Mutations in a minibinder against phosphodiesterase subunit delta

The target was retinal rod rhodopsin-sensitive cGMP 3',5'-cyclic phosphodiesterase subunit delta.

Target sequence: MADQANRAKTILKGFKLNWMNLRDGESGKVLWQGIDDLSAPGVEHQAQVPKKILKCKSVSREINFSSTEKMEKFRLEQKVFFKGQCLEEWYFEFGFVIPNSTNTWQSLIEAAPENQMMSASVLNGNIVIETKFFDDDLLVSTSTVRLFYV

Starting binder sequence: MGYFPTKVIEINFNIELLNKVDEELFERMVERVRRFLATKEFREFIEKFKDLPEEELKKIVKVAVDEQVKEFEEKGIEFDIKRVSYREYKQ

All structures and outcomes described here were computed predictions, and none was measured experimentally.

The first design combined E10F, E31M and K82R. In the starting binder, E10 lay against target F92 and hydrogen-bonded to W105 and the E93 backbone, E31 formed a salt bridge with target R23, and K82 touched target I98. With these mutations in place, the binder was predicted to bind worse. It could not be placed reliably, although losing the polar contacts of either glutamate may have contributed.

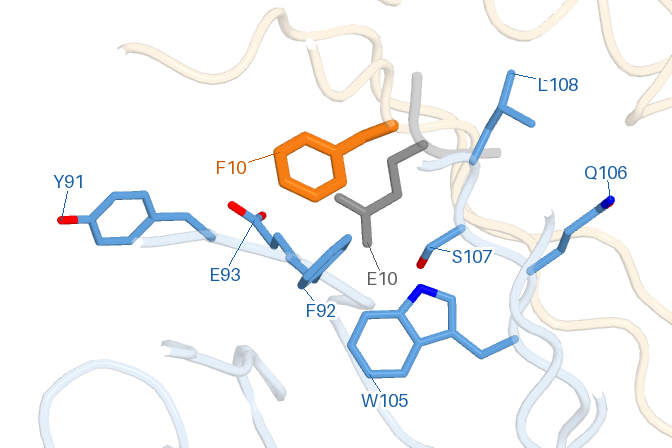
E10F near target F92, E93 and W105, with the old side chain in gray, the new one in orange and target residues in blue. These views use one predicted model apiece and draw its polar contacts as dashes; the text goes by what most predictions agree on, which may be fewer bonds.

Y3R changed a loop residue of the starting binder that touched target L54, V59, A111 and M117 and hydrogen-bonded to the I53 and C56 backbones. It appeared to leave predicted affinity about where it was. The binding geometry was uncertain and offered no explanation.

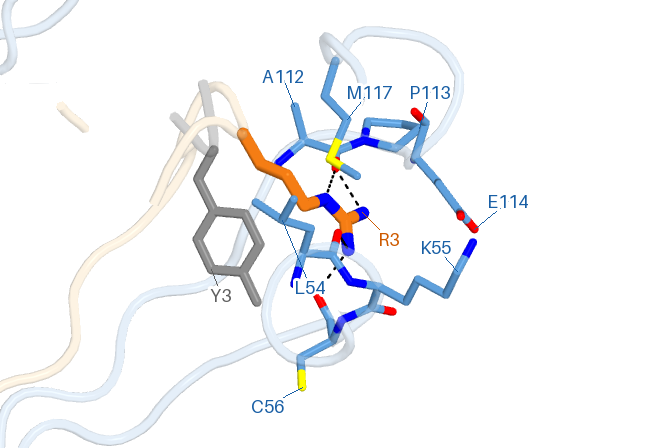
Y3R near target L54, C56 and M117.

I11W enlarged a residue in the binder's first strand whose backbone paired with target Q106. The computed consequence for complex formation was negligible. No dependable arrangement of the complex emerged, and the starting binder remained the parent sequence.

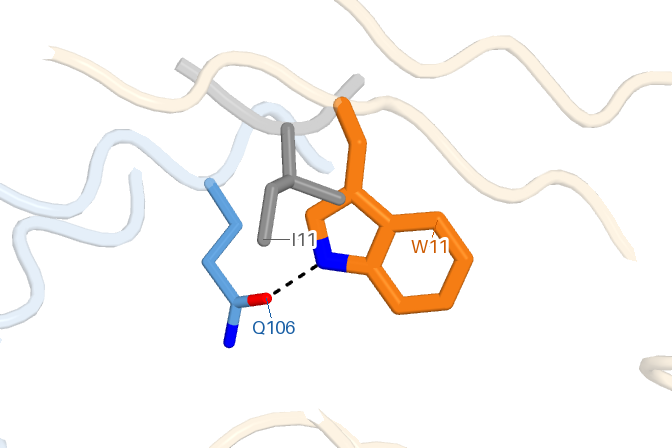
I11W beside target Q106.

I9L altered the same strand where it paired with the backbone of target L108. With leucine in place, the binder was expected to bind about as well as the parent sequence. L9 kept the pairing and also rested against L108, while binder N14 lost its hydrogen bond to target N103, possibly offsetting any benefit.

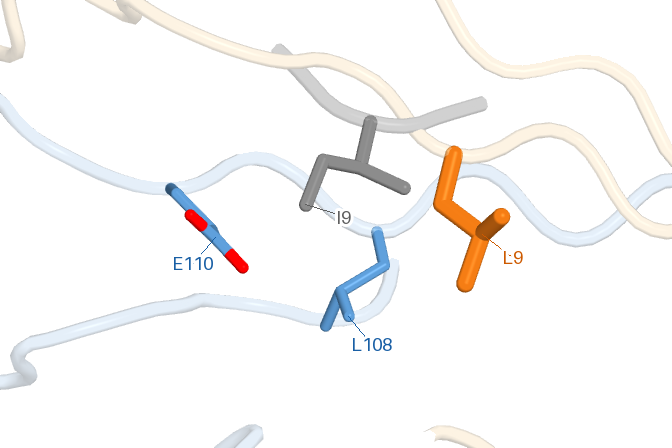
I9L near target L108 and E110.

Q91M replaced the binder's C-terminal residue, which lay against target W90. Predicted affinity seemed essentially unchanged. Methionine touched the same tryptophan, suggesting that a less polar side chain added little there, and the mutation was not retained.

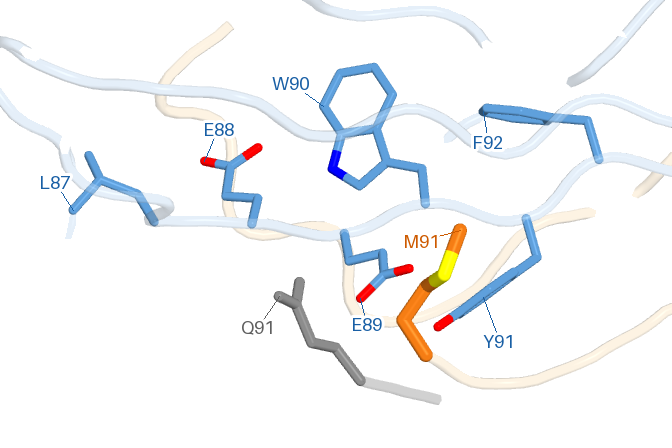
Q91M near target E89, W90 and Y91.

F13Y added a hydroxyl to a first-strand residue that only grazed target T104. The modelled result was a gain in complex formation, and this design became the parent sequence. Y13 lay against target Q106, binder M1 gained contact with target W90, and binder A38 reached target R23. A ring with a polar tip may have suited the surroundings of Q106 better than phenylalanine did.

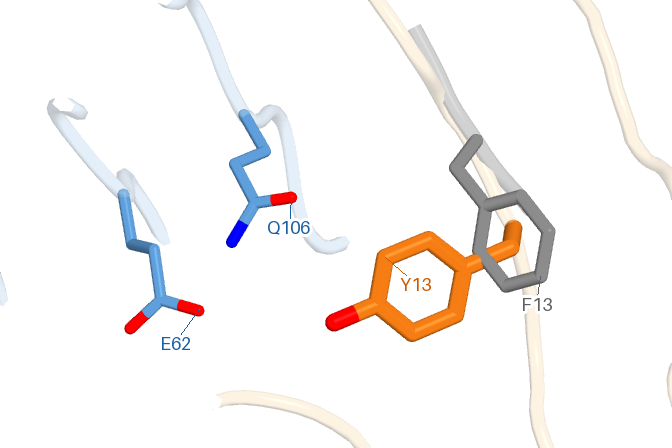
F13Y near target E62 and Q106.

I11T introduced a smaller, polar side chain where the binder backbone paired with target Q106. With threonine in place, predicted binding matched that of the parent sequence, which was kept. The pairing persisted, and binder E10 regained a hydrogen bond to the target E93 backbone without evident benefit.

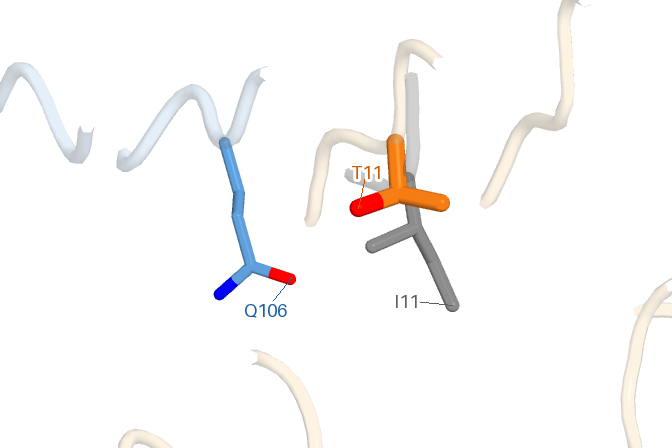
I11T beside target Q106.

I11V shortened the same isoleucine, paired with target Q106, while keeping it nonpolar. It appeared to leave predicted affinity higher and joined F13Y in the parent sequence. The pairing held, and the E10 bond returned as it had with threonine. Binder K7 also formed a salt bridge with target E110, and binder L37 met target Q106. A small, nonpolar, branched residue may have helped the strand and helix settle, although the contacts of V11 itself did not explain the gain.

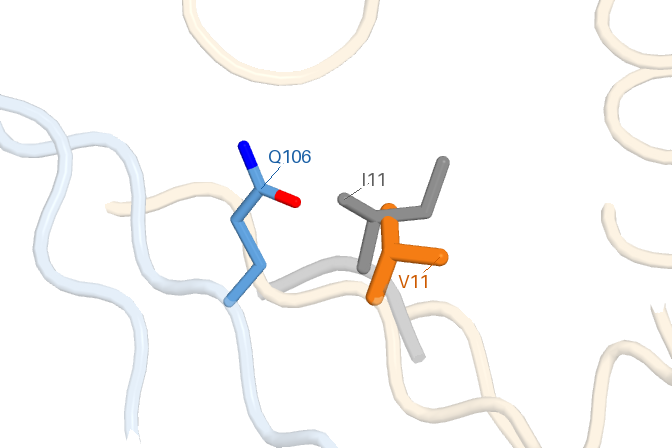
I11V beside target Q106.

Y3L, P5M and A38I were introduced together. In the binder's opening loop, Y3 contacted target C56, A111 and M117, and P5 touched target W90; in its first helix, A38 touched target R23. The computed consequence was a large gain in complex formation, and all three entered the parent sequence. M5 spanned target W90, F92 and I109, I38 stayed against R23, and L3 made only glancing contacts. Binder N12 and Y13 gained hydrogen bonds to the target. Flexible methionine plausibly covered the hydrophobic patch better than proline, but no mutation could be credited alone.

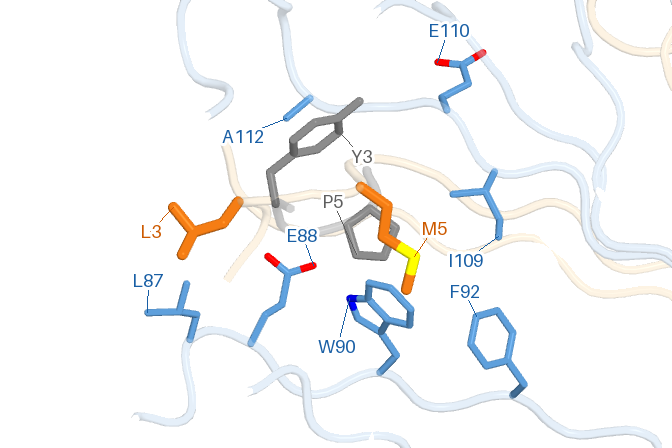
Y3L and P5M near target L87, W90, F92 and I109.

The next design carried K7N, I9A and R87Q. Binder K7 had backbone pairing and a salt bridge with target E110, I9 paired with and leaned on target L108, and second-strand R87 hydrogen-bonded to the target Y91 backbone. With these in place, the binder was predicted to bind far worse, and its position became uncertain. Removing positive charge near acidic target residues, or nonpolar bulk beside L108, could have been responsible.

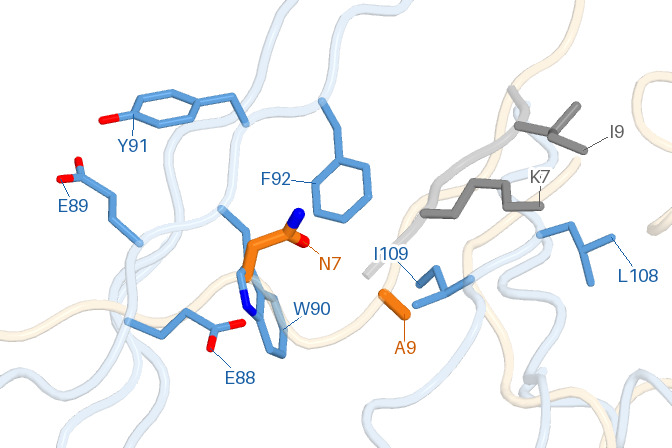
K7N and I9A, laid onto the earlier design's pose, near target W90, L108 and I109.

T6K changed the start of the first strand, where threonine hydrogen-bonded to the target E110 backbone and touched A112. It seemed to leave predicted affinity where it was and was not retained. K6 kept the backbone pairing and formed a salt bridge with E110, perhaps only compensating for the lost threonine contacts.

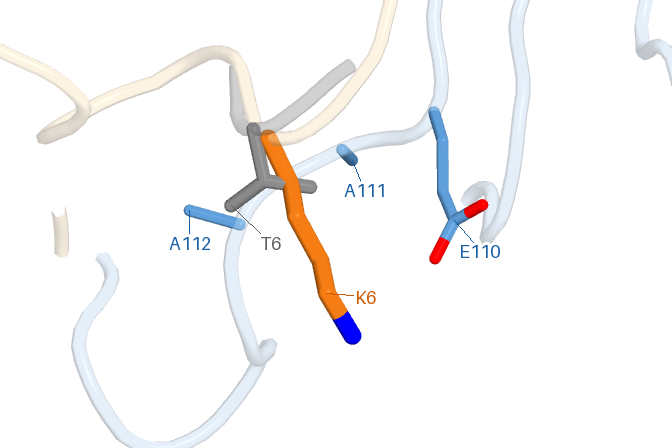
T6K near target E110, A111 and A112.

I9Y placed an aromatic ring where isoleucine paired with and touched target L108. It made no appreciable difference to modelled complex formation, and the parent sequence stood. Y9 additionally reached target E110, but salt bridges from binder K7 to target E110 and from binder R34 to target E62 disappeared, suggesting an even exchange.

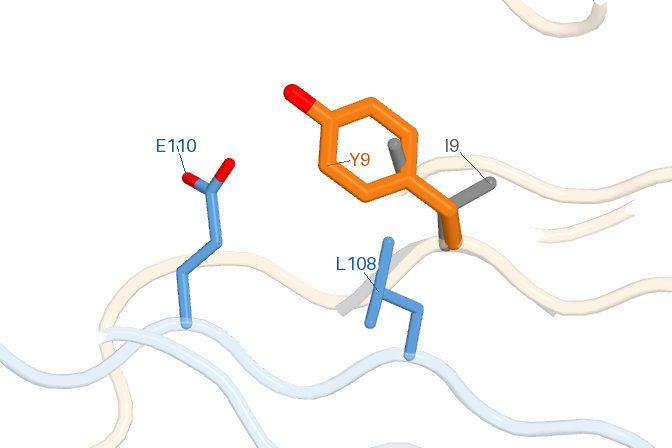
I9Y near target L108 and E110.

G2Y, I38M and R83S were then combined. Binder G2, in the opening loop, had no lasting target contact, I38 touched target R23, and second-strand R83 formed a salt bridge and a hydrogen bond with target E93. With these mutations, the binder was expected to bind far worse. Y2 reached target I129, M38 shifted to target S60, and S83 merely brushed target I98. Weaker anchoring of the helix or second strand was a possible cause, but the effects could not be separated.

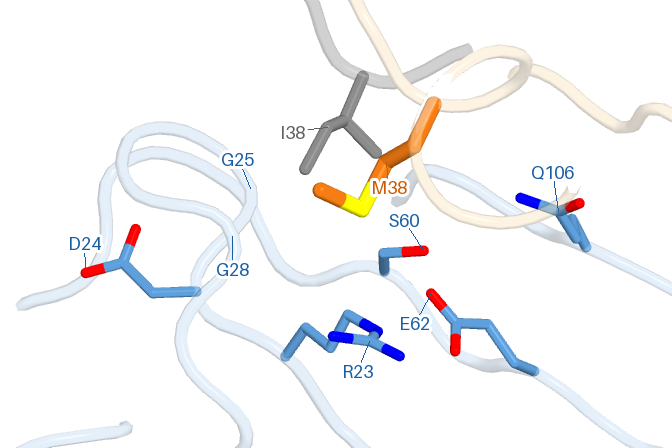
I38M near target R23, G25 and S60.

Y13Q removed a ring that rested on target T104 and hydrogen-bonded to Q106. It appeared to leave predicted affinity far lower, and no reliable complex was obtained. Since phenylalanine had also fared worse than tyrosine, the position probably benefited from aromatic bulk and a polar tip together.

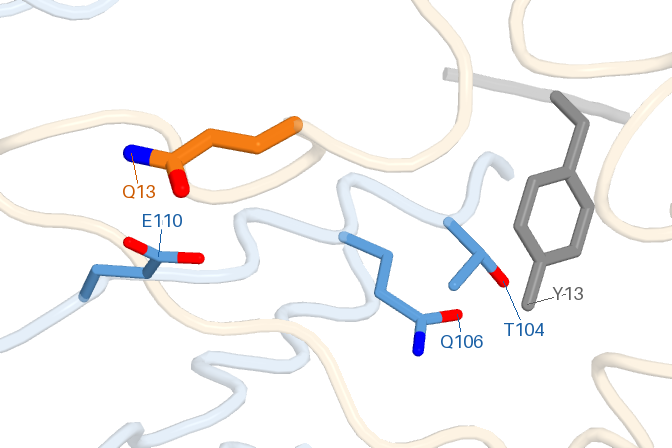
Y13Q, laid onto the earlier design's pose, with target T104, Q106 and E110.

Another design combined I9Y, I38M and R83L, at binder positions that contacted target L108, R23 and E93, respectively. The computed consequence was a large loss in complex formation. Y9 retained the L108 contacts, M38 only skimmed the target, and L83 had no persistent partner. Because I9Y alone had been neutral, the changes at 38 or 83 were the likelier cause.

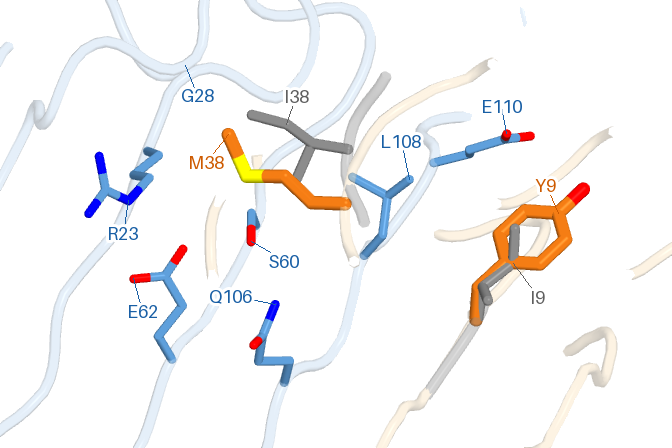
I38M and I9Y near target R23, S60, Q106 and L108.

R87V replaced the second-strand arginine that hydrogen-bonded to the target Y91 backbone. With valine in place, the binder was predicted to bind worse than the parent sequence. V87 made no sustained contact, although binder Y89 took up a bond to that backbone. The position seemed to need more reach or polarity than valine offered.

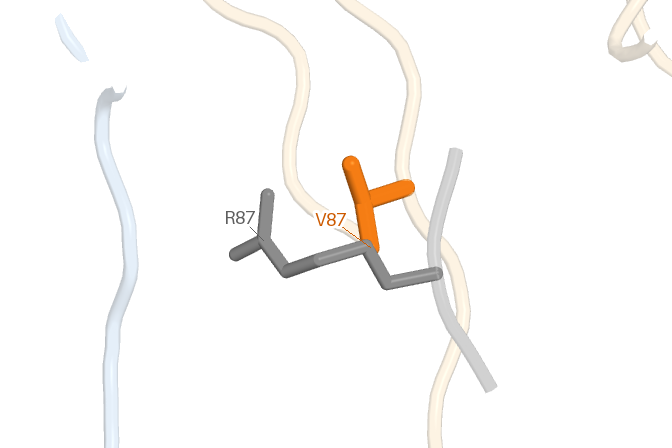
R87V, with the old binder laid onto the new pose and no target residue close enough to be drawn.

N12G removed a first-strand side chain that lay against target F94 and W105 and hydrogen-bonded to W105 and the E93 and F94 backbones. It appeared to leave predicted affinity higher and was added to the parent sequence. G12 made only marginal contact with target F94, T104 and W105, and the salt bridge from binder K7 to target E110 was lost. These contacts did not explain the improvement.

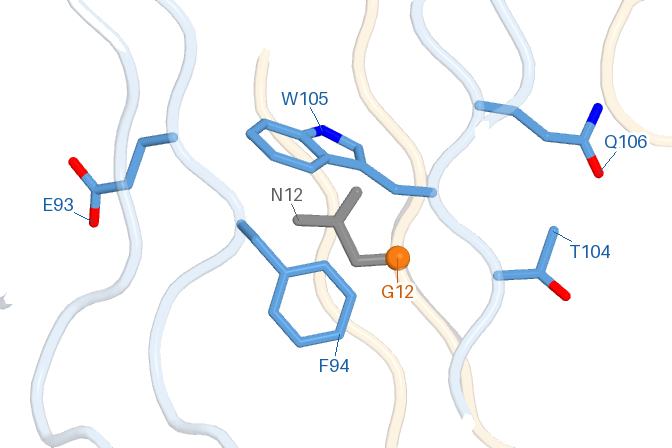
N12G near target E93, F94 and W105.

N14L changed a first-strand asparagine that hydrogen-bonded to the target T102 backbone. The modelled result was a large loss in complex formation. The binder could not be positioned with confidence, but the inability of a leucine side chain to form that bond was a plausible cause.

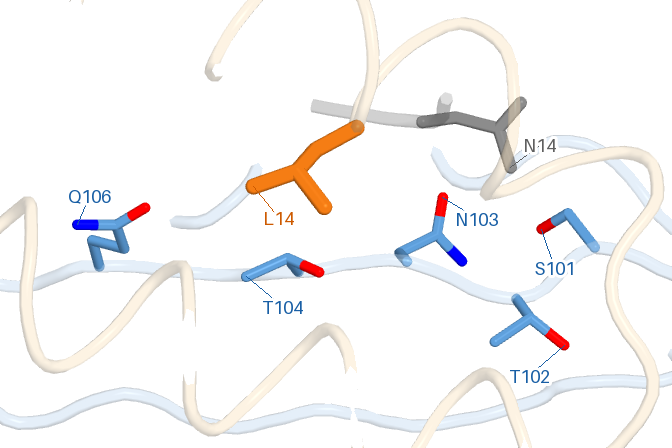
N14L, laid onto the earlier design's pose, near target T102, N103 and T104.

The best design carried Y3L, P5M, I11V, N12G, F13Y and A38I. It had a confidently modelled interface and was predicted to bind far better than the starting binder.

Final binder sequence: MGLFMTKVIEVGYNIELLNKVDEELFERMVERVRRFLITKEFREFIEKFKDLPEEELKKIVKVAVDEQVKEFEEKGIEFDIKRVSYREYKQ

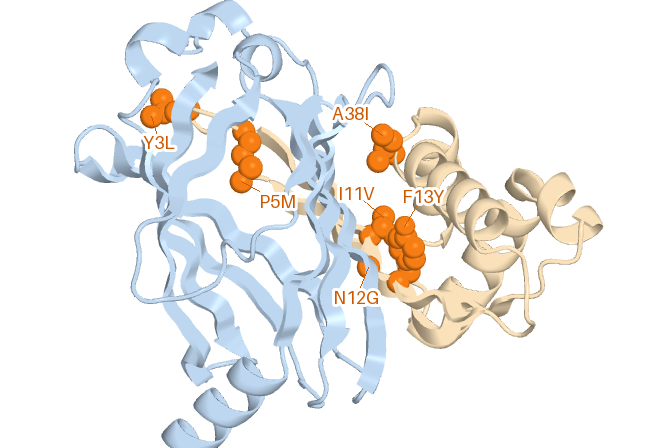
The whole final complex, with the target in pale blue, the binder in pale orange and side chains that differ from the start as orange spheres.

Overall, the predictions favored a binder strand, residues 6 to 13, paired through its backbone with target T104, Q106, L108 and E110. Along it they preferred valine at 11, glycine at 12 and tyrosine at 13, while position 9 accepted isoleucine, leucine or tyrosine against target L108. The best design also placed binder M5 on the hydrophobic target patch of W90, F92 and I109, and binder I38 against target R23, G25, S60 and L108, although these were favored only as a group with L3. Polar support came from binder E10 at target W105, S107 and the E93 backbone, binder N14 at target T102, and binder E31 and R43 opposite target R23 and E110. Binder arginines 83 and 87 reached target F96 and E93, respectively.

The predictions disfavored glutamine at binder position 13, leucine at 14 and valine at 87. They also disfavored combinations that removed E10 and E31, replaced K7, I9 and R87, or joined I38M to the loss of R83. An added salt bridge or nonpolar contact did not by itself ensure better predicted binding.